# Side-chain requirements at an antibody interface with a transcriptional regulator

The target was Transcriptional regulatory protein, C terminal, from Actinomycetota.

Target sequence: MQHVGPLAIDRRTRQVHLAGDAVALTPKEFDLLAYLPTDAGAVYSRQQILDEVWDPHFFGPTKTLDAHIAALRRKLGDTAWIATVRGVGFRLVDPTAETPTSPAADRPGAVPR

Starting antibody Fv: VH: QVQLQESGPGLVKPSETLSLTCTVSGFSIKNKSVHWVRQAPGKGLEWLGVIQGTGWTTYNTPFTSRLTISVDTSKNQFSLKLSSVTAADTAVYYCAREDKTALAHWGQGTLVTVSS VL: EIVLTQSPDFQSVTPKEKVTITCRASQSVYKYLHWYQQKPDQSPKLLIKHASTLESGIPSRFSGSGSGTDFTLTINSLEAEDAATYYCQQGNSGIFTFGQGTKLEIK

Co-folded model of the target and the binder:
């Protein structure tokens, strides 16, 4: 069982819980979510993800990956769970964790009200 | 409190573009998804599409060539544009905010009539 | 596209009776099936989310059950204010769909 803050990923049972609530995922959505925290906090490129989650030598459209990322973001209830790192790839992030702060202009819309 | 409010012209001529705005408050646009749903008079609910706070959009299949959904985070606004309208596009249009795939918060809806 | 088929399309009901509305999905939607109530000239109102979770502020006479393809909305001891049209909606796929609706009227 791996924890990313309140998110629990059990690779043996293929179960995911968020703050104790079950999150039902398709097989591919689970594979994707379980891959991103392989090395905690790491950024994975689109091609790394496609190779590891779909198929080595996958030549299909990267929009399939984007659709699955979008589905995970919706099922987790906060798009910040999966950060896009421009020009690099994706990272699973606990958005409930306290972040290093700068004055209020740094994180519009990410601050809870 | 979460609030959504649709606005735009109530009357649009055939072949023109229907353009609506959804003004939101009480939540962070960046982190959430907003949907557009319409309902023709006396008919059921029809899902049009969604935009995630990241800018990712998905449109219902019949609308992929005519529909554009966008977001302006500086104005807390989501927009819908539906081109080449006909009388079949006459409906009440709603915006709604998603909470883990459920549409938990709805605007009041705005009637758009397509007529010459 | 995931098609949701509701049953019945229409039901005339006596107050205090138990009412059951079903929704069948053309393929599994897991728990991502939600129920809405819509009264004339009003926006839809979320009643039940994720198959069985009662939305805050909704009376406990409403309940939901099911998973996968077969789902049920139950109203125990119907009240006059429950006269409305009810919709199911799936959120499992990237394209959301609604059932065709079930209209309840009071006898």
């Amino acid at each position: 069982m791996q924890h990313v803050g309140p998110l629990a990923i059990d690779r043996r049972t293929r179960q995911v819980h968020l703050a104790g609530d079950a999150v039902a995922l398709t097989p591919k959505e689970f594979d994707l979510l379980a891959y991103l925290p392989t090395d905690a906090g790491a950024v994975y490129s689109r091609q790394q993800i496609l190779d590891e989650v779909w198929d080595p030598h996958f030549f299909g459209p990267t929009k399939t990956l984007d659709a699955h990322i979008a589905a995970l973001r919706r099922k987790l209830g906060d798009t910040a769970w999966i950060a896009t790192v421009r020009g690099v790839g994706f990272r699973l992030v606990d958005p409930t964790a306290e972040t290093p702060t700068s004055p209020a202009a740094d994180r519009p819309g990410a601050v809870p009200r | 409190q979460v609030q959504l409010q649709e606005s735009g012209p109530g009357l649009v001529k055939p072949s023109e573009t229907l353009s609506l705005t959804c003004t939101v408050s009480g939540f962070s646009i960046k982190n959430k998804s907003v949907h557009w749903v319409r309902q023709a008079p006396g008919k059921g609910l029809e899902w049009l599409g969604v935009i995630q706070g990241t800018g990712w959009t998905t449109y219902n299949t019949p609308f992929t060539s005519r529909l554009t959904i966008s977001v302006d985070t500086s104005k807390n606004q989501f927009s819908l544009k539906l081109s080449s309208v006909t009388a079949a596009d006459t409906a009440v249009y709603y915006c709604a905010r998603e909470d883990k795939t459920a549409l938990a918060h709805w605007g009041q809806g705005t009637l758009v009539t397509v007529s010459s | 596209e995931i098609v949701l088929t509701q049953s019945p399309d229409f039901q005339s009901v006596t107050p205090k009776e138990k009412v059951t509305i079903t929704c069948r999905a053309s393929q599994s939607v897991y728990k991502y099936l939600h129920w809405y109530q819509q009264k004339p000239d009003q926006s839809p109102k979320l009643l039940i989310k994720h198959a069985s979770t009662l939305e805050s502020g909704i009376p406990s006479r409403f309940s939901g059950s099911g998973s996968g393809t077969d789902f049920t909305l139950t109203i125990n001891s119907l009240e006059a204010e429950d006269a409305a049209t009810y919709y199911c909606q799936q959120g499992n796929s990237g394209i959301f769909t609604f059932g065709q609706g079930t209209k309840l009227e009071i006898k």

All binding outcomes were computed from structures that were themselves predicted, and neither was measured.

## CDR-L3 and CDR-H2 along the target helix

The first variant carried L:G94T (H: and L: mark the sequentially numbered heavy and light chains; target residues have no prefix). This CDR-L3 glycine only grazed R74. Relative to the starting design, which served as the first parent, the variant was predicted to bind about equally well. The threonine rested against A67, a contact that apparently added little, and the mutation was not kept.

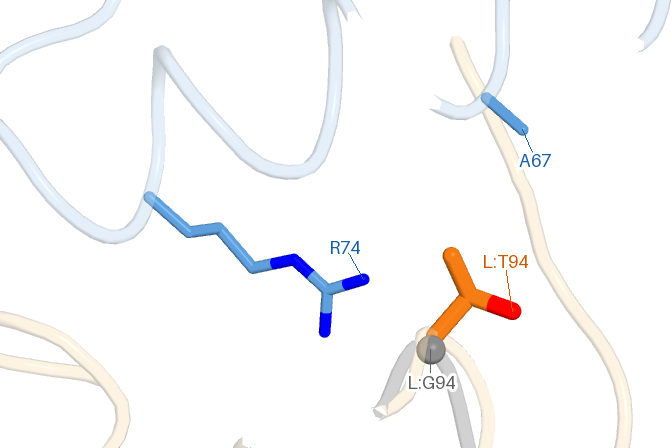
L:G94T with A67 and R74, showing the old side chain in gray, the new one in orange and target residues in blue. Only one of the repeated predictions is pictured each time, with dashes for its possible hydrogen bonds; the text follows the consensus of the predictions, so the two can differ.

L:N92Y replaced a CDR-L3 asparagine that hydrogen-bonded to K75. Predicted binding after this mutation was far weaker, and the parent was retained. The complex could not be modelled reliably, but a bulky ring plausibly failed to fit where a short amide had met the lysine.

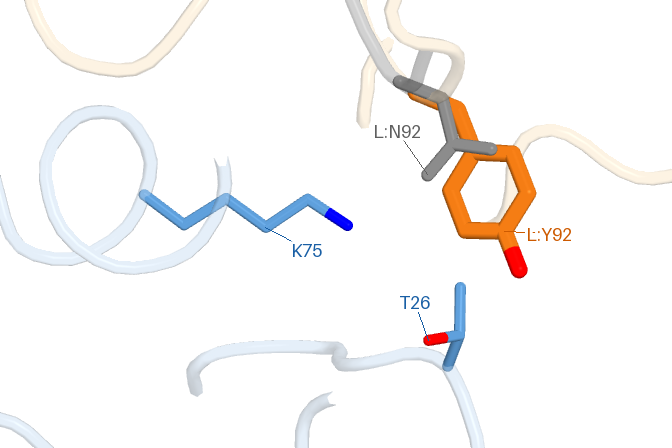
L:N92Y with target residues T26 and K75.

In CDR-H2, H:T54E replaced a threonine that lay against R73 and T79. Computed affinity increased, and this variant became the parent. The glutamate made no persistent target contact, while nearby H:W56 exchanged A70 for F90. A negative charge may have suited the arginine-rich surroundings, although no direct interaction accounted for the gain.

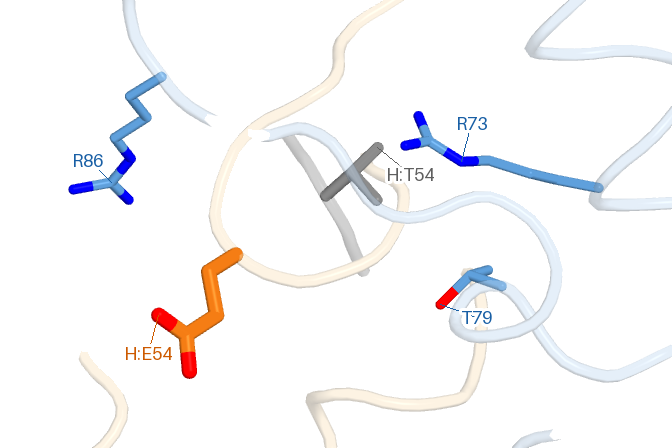
H:T54E with target residues R73, T79 and R86.

L:G94T/L:I95P altered adjacent CDR-L3 positions. In the new parent, the glycine backbone hydrogen-bonded to R74, whereas the isoleucine had no lasting contact. The variant was expected to bind more tightly, and both mutations were carried forward. The threonine only brushed R74, and the proline did not engage the target. H:W56 gained R73, but H:T101 lost R74 and K75, and L:Y30 lost A24. These contacts did not explain the improvement. Proline may have stiffened the loop favorably, but it was never tested alone, and L:G94T had been neutral in a different parent.

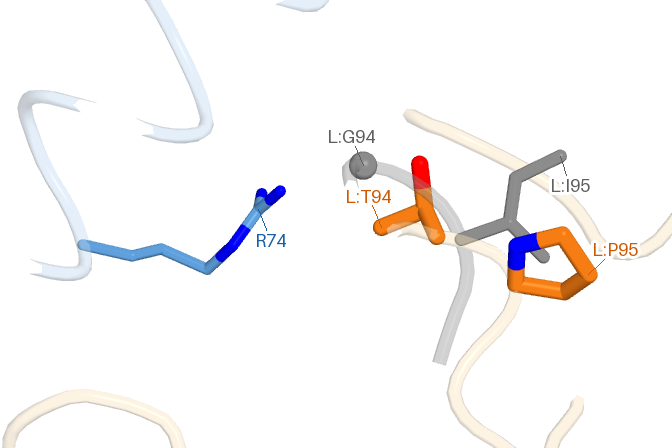
L:G94T/L:I95P with target residue R74.

## The heavy-chain loops around R74 and T79

H:E98V removed a CDR-H3 glutamate that lay against R74. The mutation severely impaired predicted binding and was discarded. No reliable binding orientation emerged. Valine is shorter and uncharged, so the likely cost was the loss of an acidic partner for the arginine.

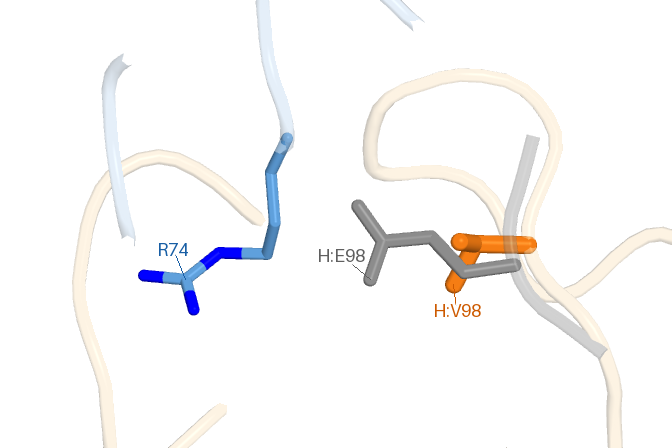
H:E98V superimposed on the parent's pose, with target residue R74.

H:N31Y/L:Y30S changed CDR-H1 and CDR-L1 together. The asparagine had contacted D78 and shared a main-chain hydrogen bond with T79, while the tyrosine had rested on T26. Introduced into the parent, the pair produced a large loss in modelled binding and was dropped. H:Y31 kept the main-chain bond and reached A80 and R107, but L:S30 merely skimmed A24. H:W56 traded R73 and F90 for A70. Losing the contact with either D78 or T26 could have been responsible.

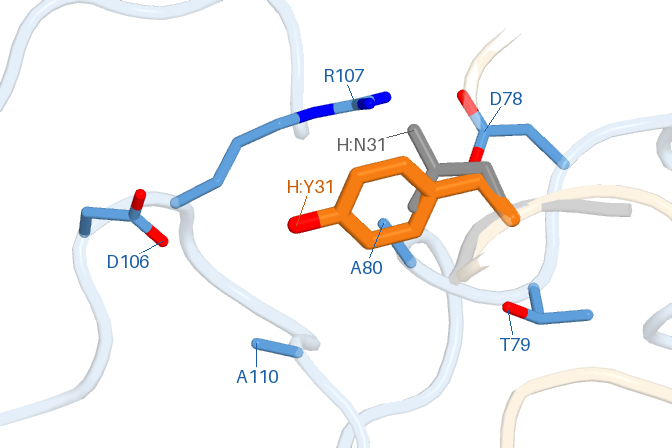
H:N31Y with target residues including D78, T79, A80 and R107.

H:W56V replaced the CDR-H2 tryptophan, which in this parent spread across D66, I69, R73 and F90. Relative to the parent, the variant was predicted to bind about the same, and it was not adopted. Valine scarcely reached R73, while H:T101 regained R74. Despite its broad footprint, the indole ring seemed to contribute little net binding energy.

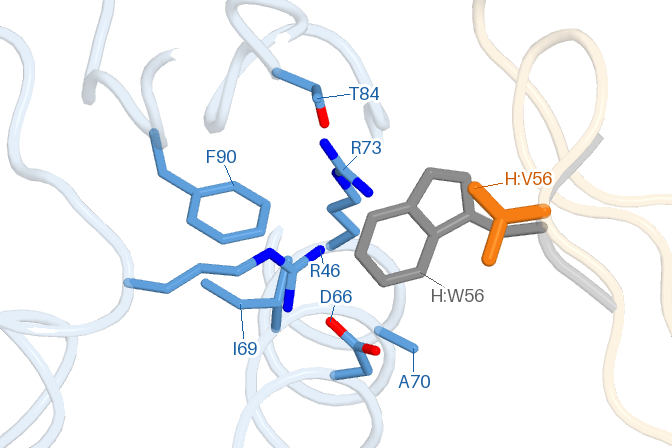
H:W56V with target residues including D66, I69, R73 and F90.

H:E98L placed leucine at the position where glutamate met R74. Computed binding was far weaker, and the parent stood. The model again settled on no dependable complex. Because leucine is closer to glutamate in size than valine is, the result suggested that hydrophobic bulk could not substitute for the carboxylate.

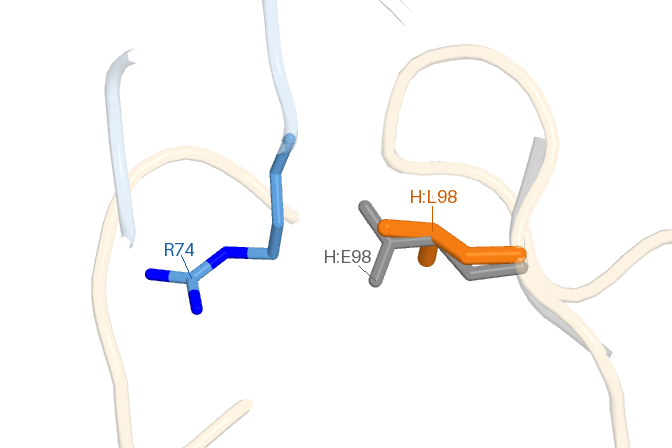
H:E98L superimposed on the parent's pose, with target residue R74.

In CDR-H1, H:S33N enlarged a serine that lightly touched T79. Predicted affinity roughly matched that of the parent, which was retained. The asparagine made only glancing contact with R74 and T79. H:Q52 gained a hydrogen bond to R74 but drew away from R73 and T79, and H:T101 met R74, so gains and losses may have cancelled.

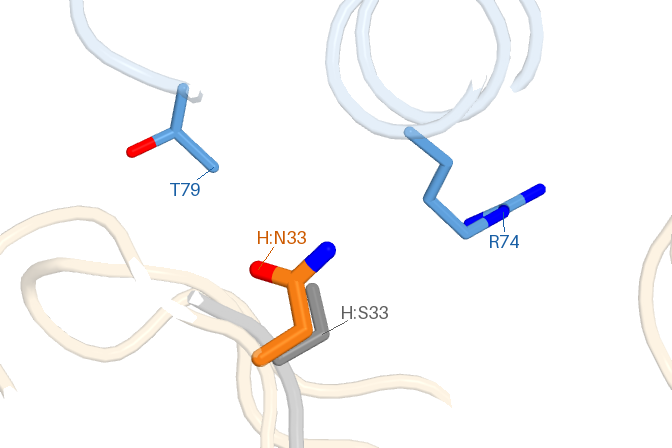
H:S33N with target residues R74 and T79.

H:Q52I replaced a CDR-H2 glutamine that hydrogen-bonded to the backbone of A70 and nestled against A70, R73 and T79. The variant was expected to bind less tightly than the parent and was set aside. Isoleucine kept only the T79 contact, and H:W56 lost R73. An added backbone hydrogen bond from H:N31 to T79 and contact between H:T101 and R74 apparently did not compensate. The site probably favored the reach and polar tip of glutamine.

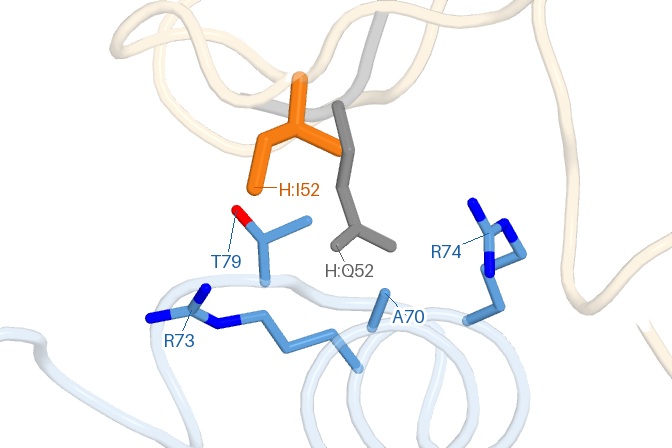
H:Q52I with target residues A70, R73, R74 and T79.

H:E98V/L:T94I changed two neighbours of R74, the glutamate that pressed against it and the threonine that grazed it. The combination greatly impaired predicted binding and was rejected. No trustworthy pose was obtained. H:E98V alone had been enough to cause such a loss, and isoleucine in CDR-L3 evidently offered no rescue.

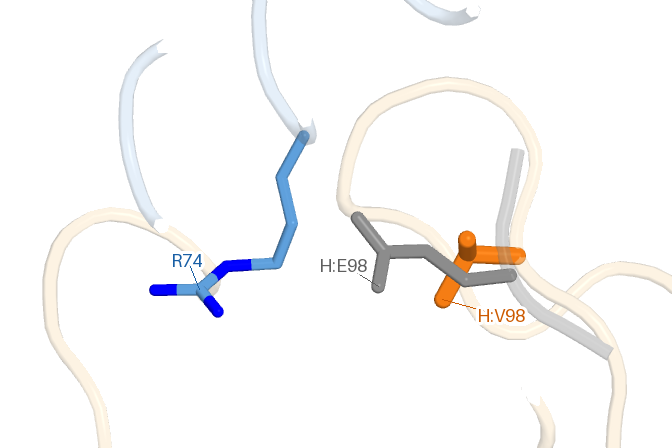
H:E98V from the double variant, superimposed on the parent's pose, with target residue R74.

## The flank of CDR-H2 and the contacts from A24 to T79

H:T58H altered a CDR-H2 threonine that had no stable contact with the target. Introduced into the parent, it produced a gain in predicted binding and was carried forward. The histidine likewise made no sustained contact, but H:W56 shifted from D66, R73 and F90 onto A67 and A70. An indirect effect on the seating of the loop was possible, although the contacts did not establish a cause.

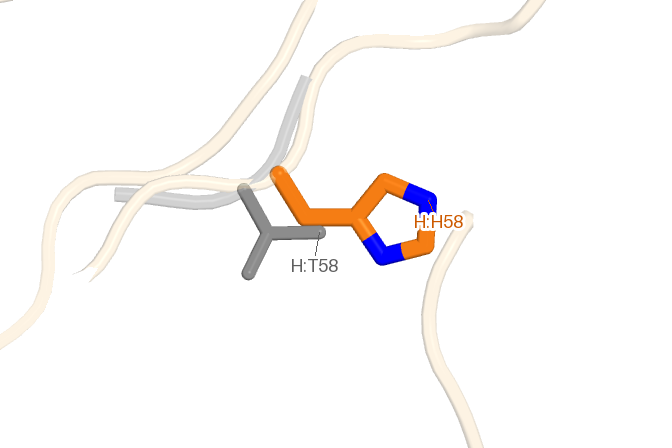
H:T58H, with no target residue near enough to be drawn.

H:N31G/H:E98T replaced the glutamate beside R74 and the asparagine that now both touched and hydrogen-bonded to D78, in addition to its main-chain bond with T79. Modelled binding was far weaker, and neither mutation was kept. The antibody could not be placed with confidence. Loss of the acid was consistent with the other H:E98 variants, but glycine may also have loosened CDR-H1 and given up the D78 interaction.

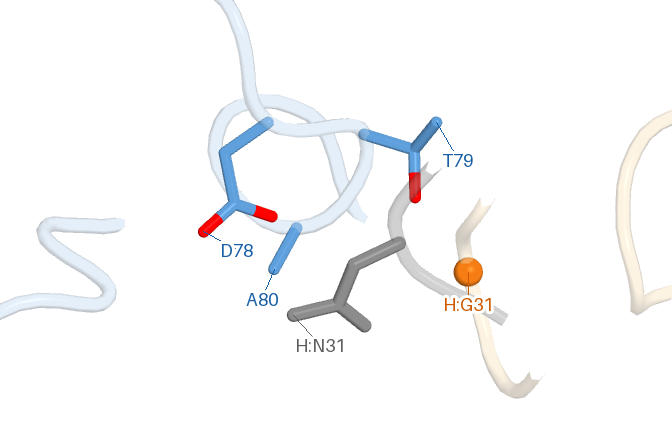
H:N31G from the double variant, superimposed on the parent's pose, with target residues D78, T79 and A80.

H:W56R/L:N92Q exchanged the tryptophan lying over A67 and A70 and the asparagine bonded to K75. Computed affinity fell sharply relative to the parent, which remained unchanged. No reliable structure was available to interpret. Arginine may have been repelled by the basic helix, or the longer glutamine may have misplaced its amide; the pair did not distinguish these possibilities.

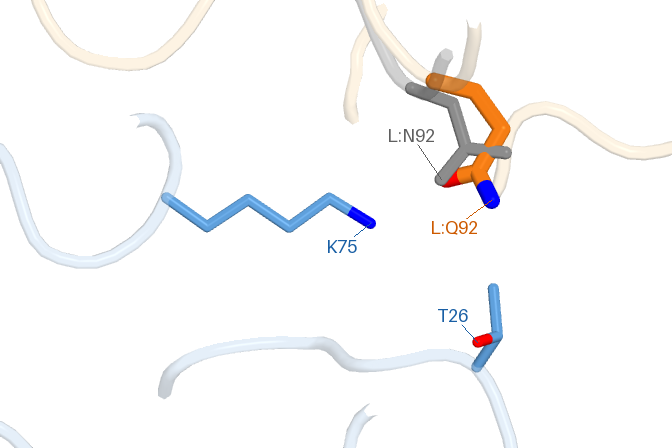
L:N92Q from the double variant, superimposed on the parent's pose, with target residues T26 and K75.

L:Y30L replaced the CDR-L1 tyrosine, which in this parent covered A24 and T26. The variant was expected to bind about as well as the parent and was not taken forward. Leucine preserved both contacts and added L25, suggesting that an aliphatic side chain could supply the necessary surface without a ring or hydroxyl.

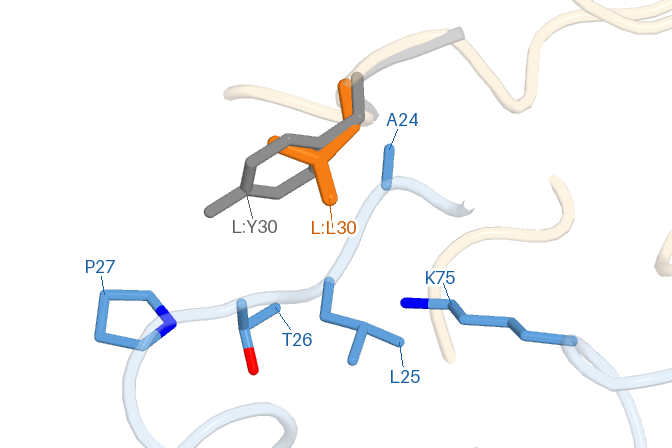
L:Y30L with target residues including A24, L25 and T26.

H:N31E/L:Y30W changed the asparagine bonded to D78 and T79 together with the tyrosine over A24 and T26. The pair strongly impaired predicted binding and was discarded. Glutamate retained the main-chain bond to T79 but brought its negative charge close to D78, while tryptophan lay on T26 and P27 and left A24. Charge repulsion was a plausible cause, although the larger ring could also have contributed.

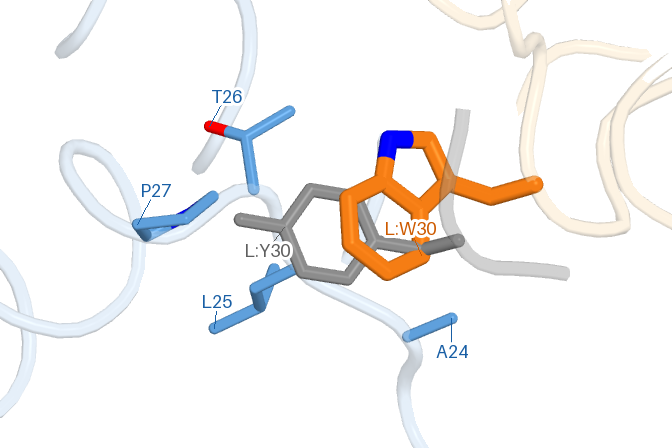
L:Y30W with target residues A24, L25, T26 and P27.

## The interface as a whole

The best design carried H:T54E/H:T58H/L:G94T/L:I95P. It was predicted to bind far better than the starting design, with a confidently modelled interface.

Final antibody Fv: VH: QVQLQESGPGLVKPSETLSLTCTVSGFSIKNKSVHWVRQAPGKGLEWLGVIQGEGWTHYNTPFTSRLTISVDTSKNQFSLKLSSVTAADTAVYYCAREDKTALAHWGQGTLVTVSS VL: EIVLTQSPDFQSVTPKEKVTITCRASQSVYKYLHWYQQKPDQSPKLLIKHASTLESGIPSRFSGSGSGTDFTLTINSLEAEDAATYYCQQGNSTPFTFGQGTKLEIK

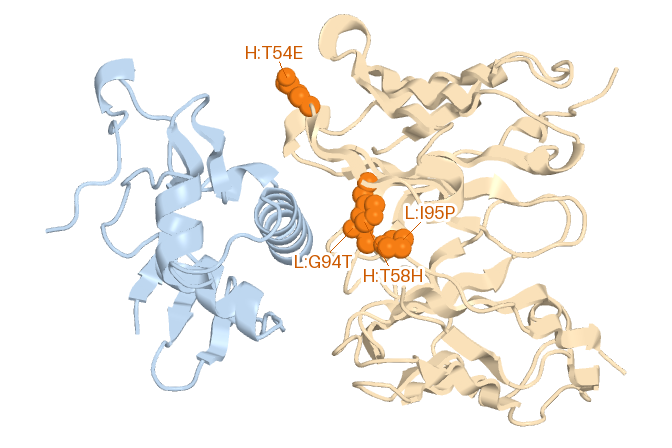
The whole final complex, with the target in pale blue, the binder in pale orange and side chains that differ from the start as orange spheres.

The predictions favored polar partners for the target segment from A70 to T79. The clearest preferences were for glutamate at H:98 beside R74, the compact amide of L:N92 at K75 and, less strongly, the longer amide of H:Q52 at the A70 backbone. Asparagine also appeared to suit H:31 beside D78, although it was only ever changed alongside another residue. H:K30, H:K32, H:K100, L:K31 and L:Y32 completed the interface, largely through hydrogen bonds involving backbone atoms, but their importance was untested.

Two packing positions were more permissive, with valine tolerated at H:56 and leucine at L:30. The predicted gains came from residues with little direct contact: glutamate at H:54, histidine at H:58 and the threonine–proline pair in CDR-L3. The models therefore favored adjusting the margins of the site while preserving its polar centre. They argued against hydrophobic replacements at H:98 or H:52, a bulky ring at L:92 and, more tentatively, an acid facing D78 or an added positive charge against the basic helix.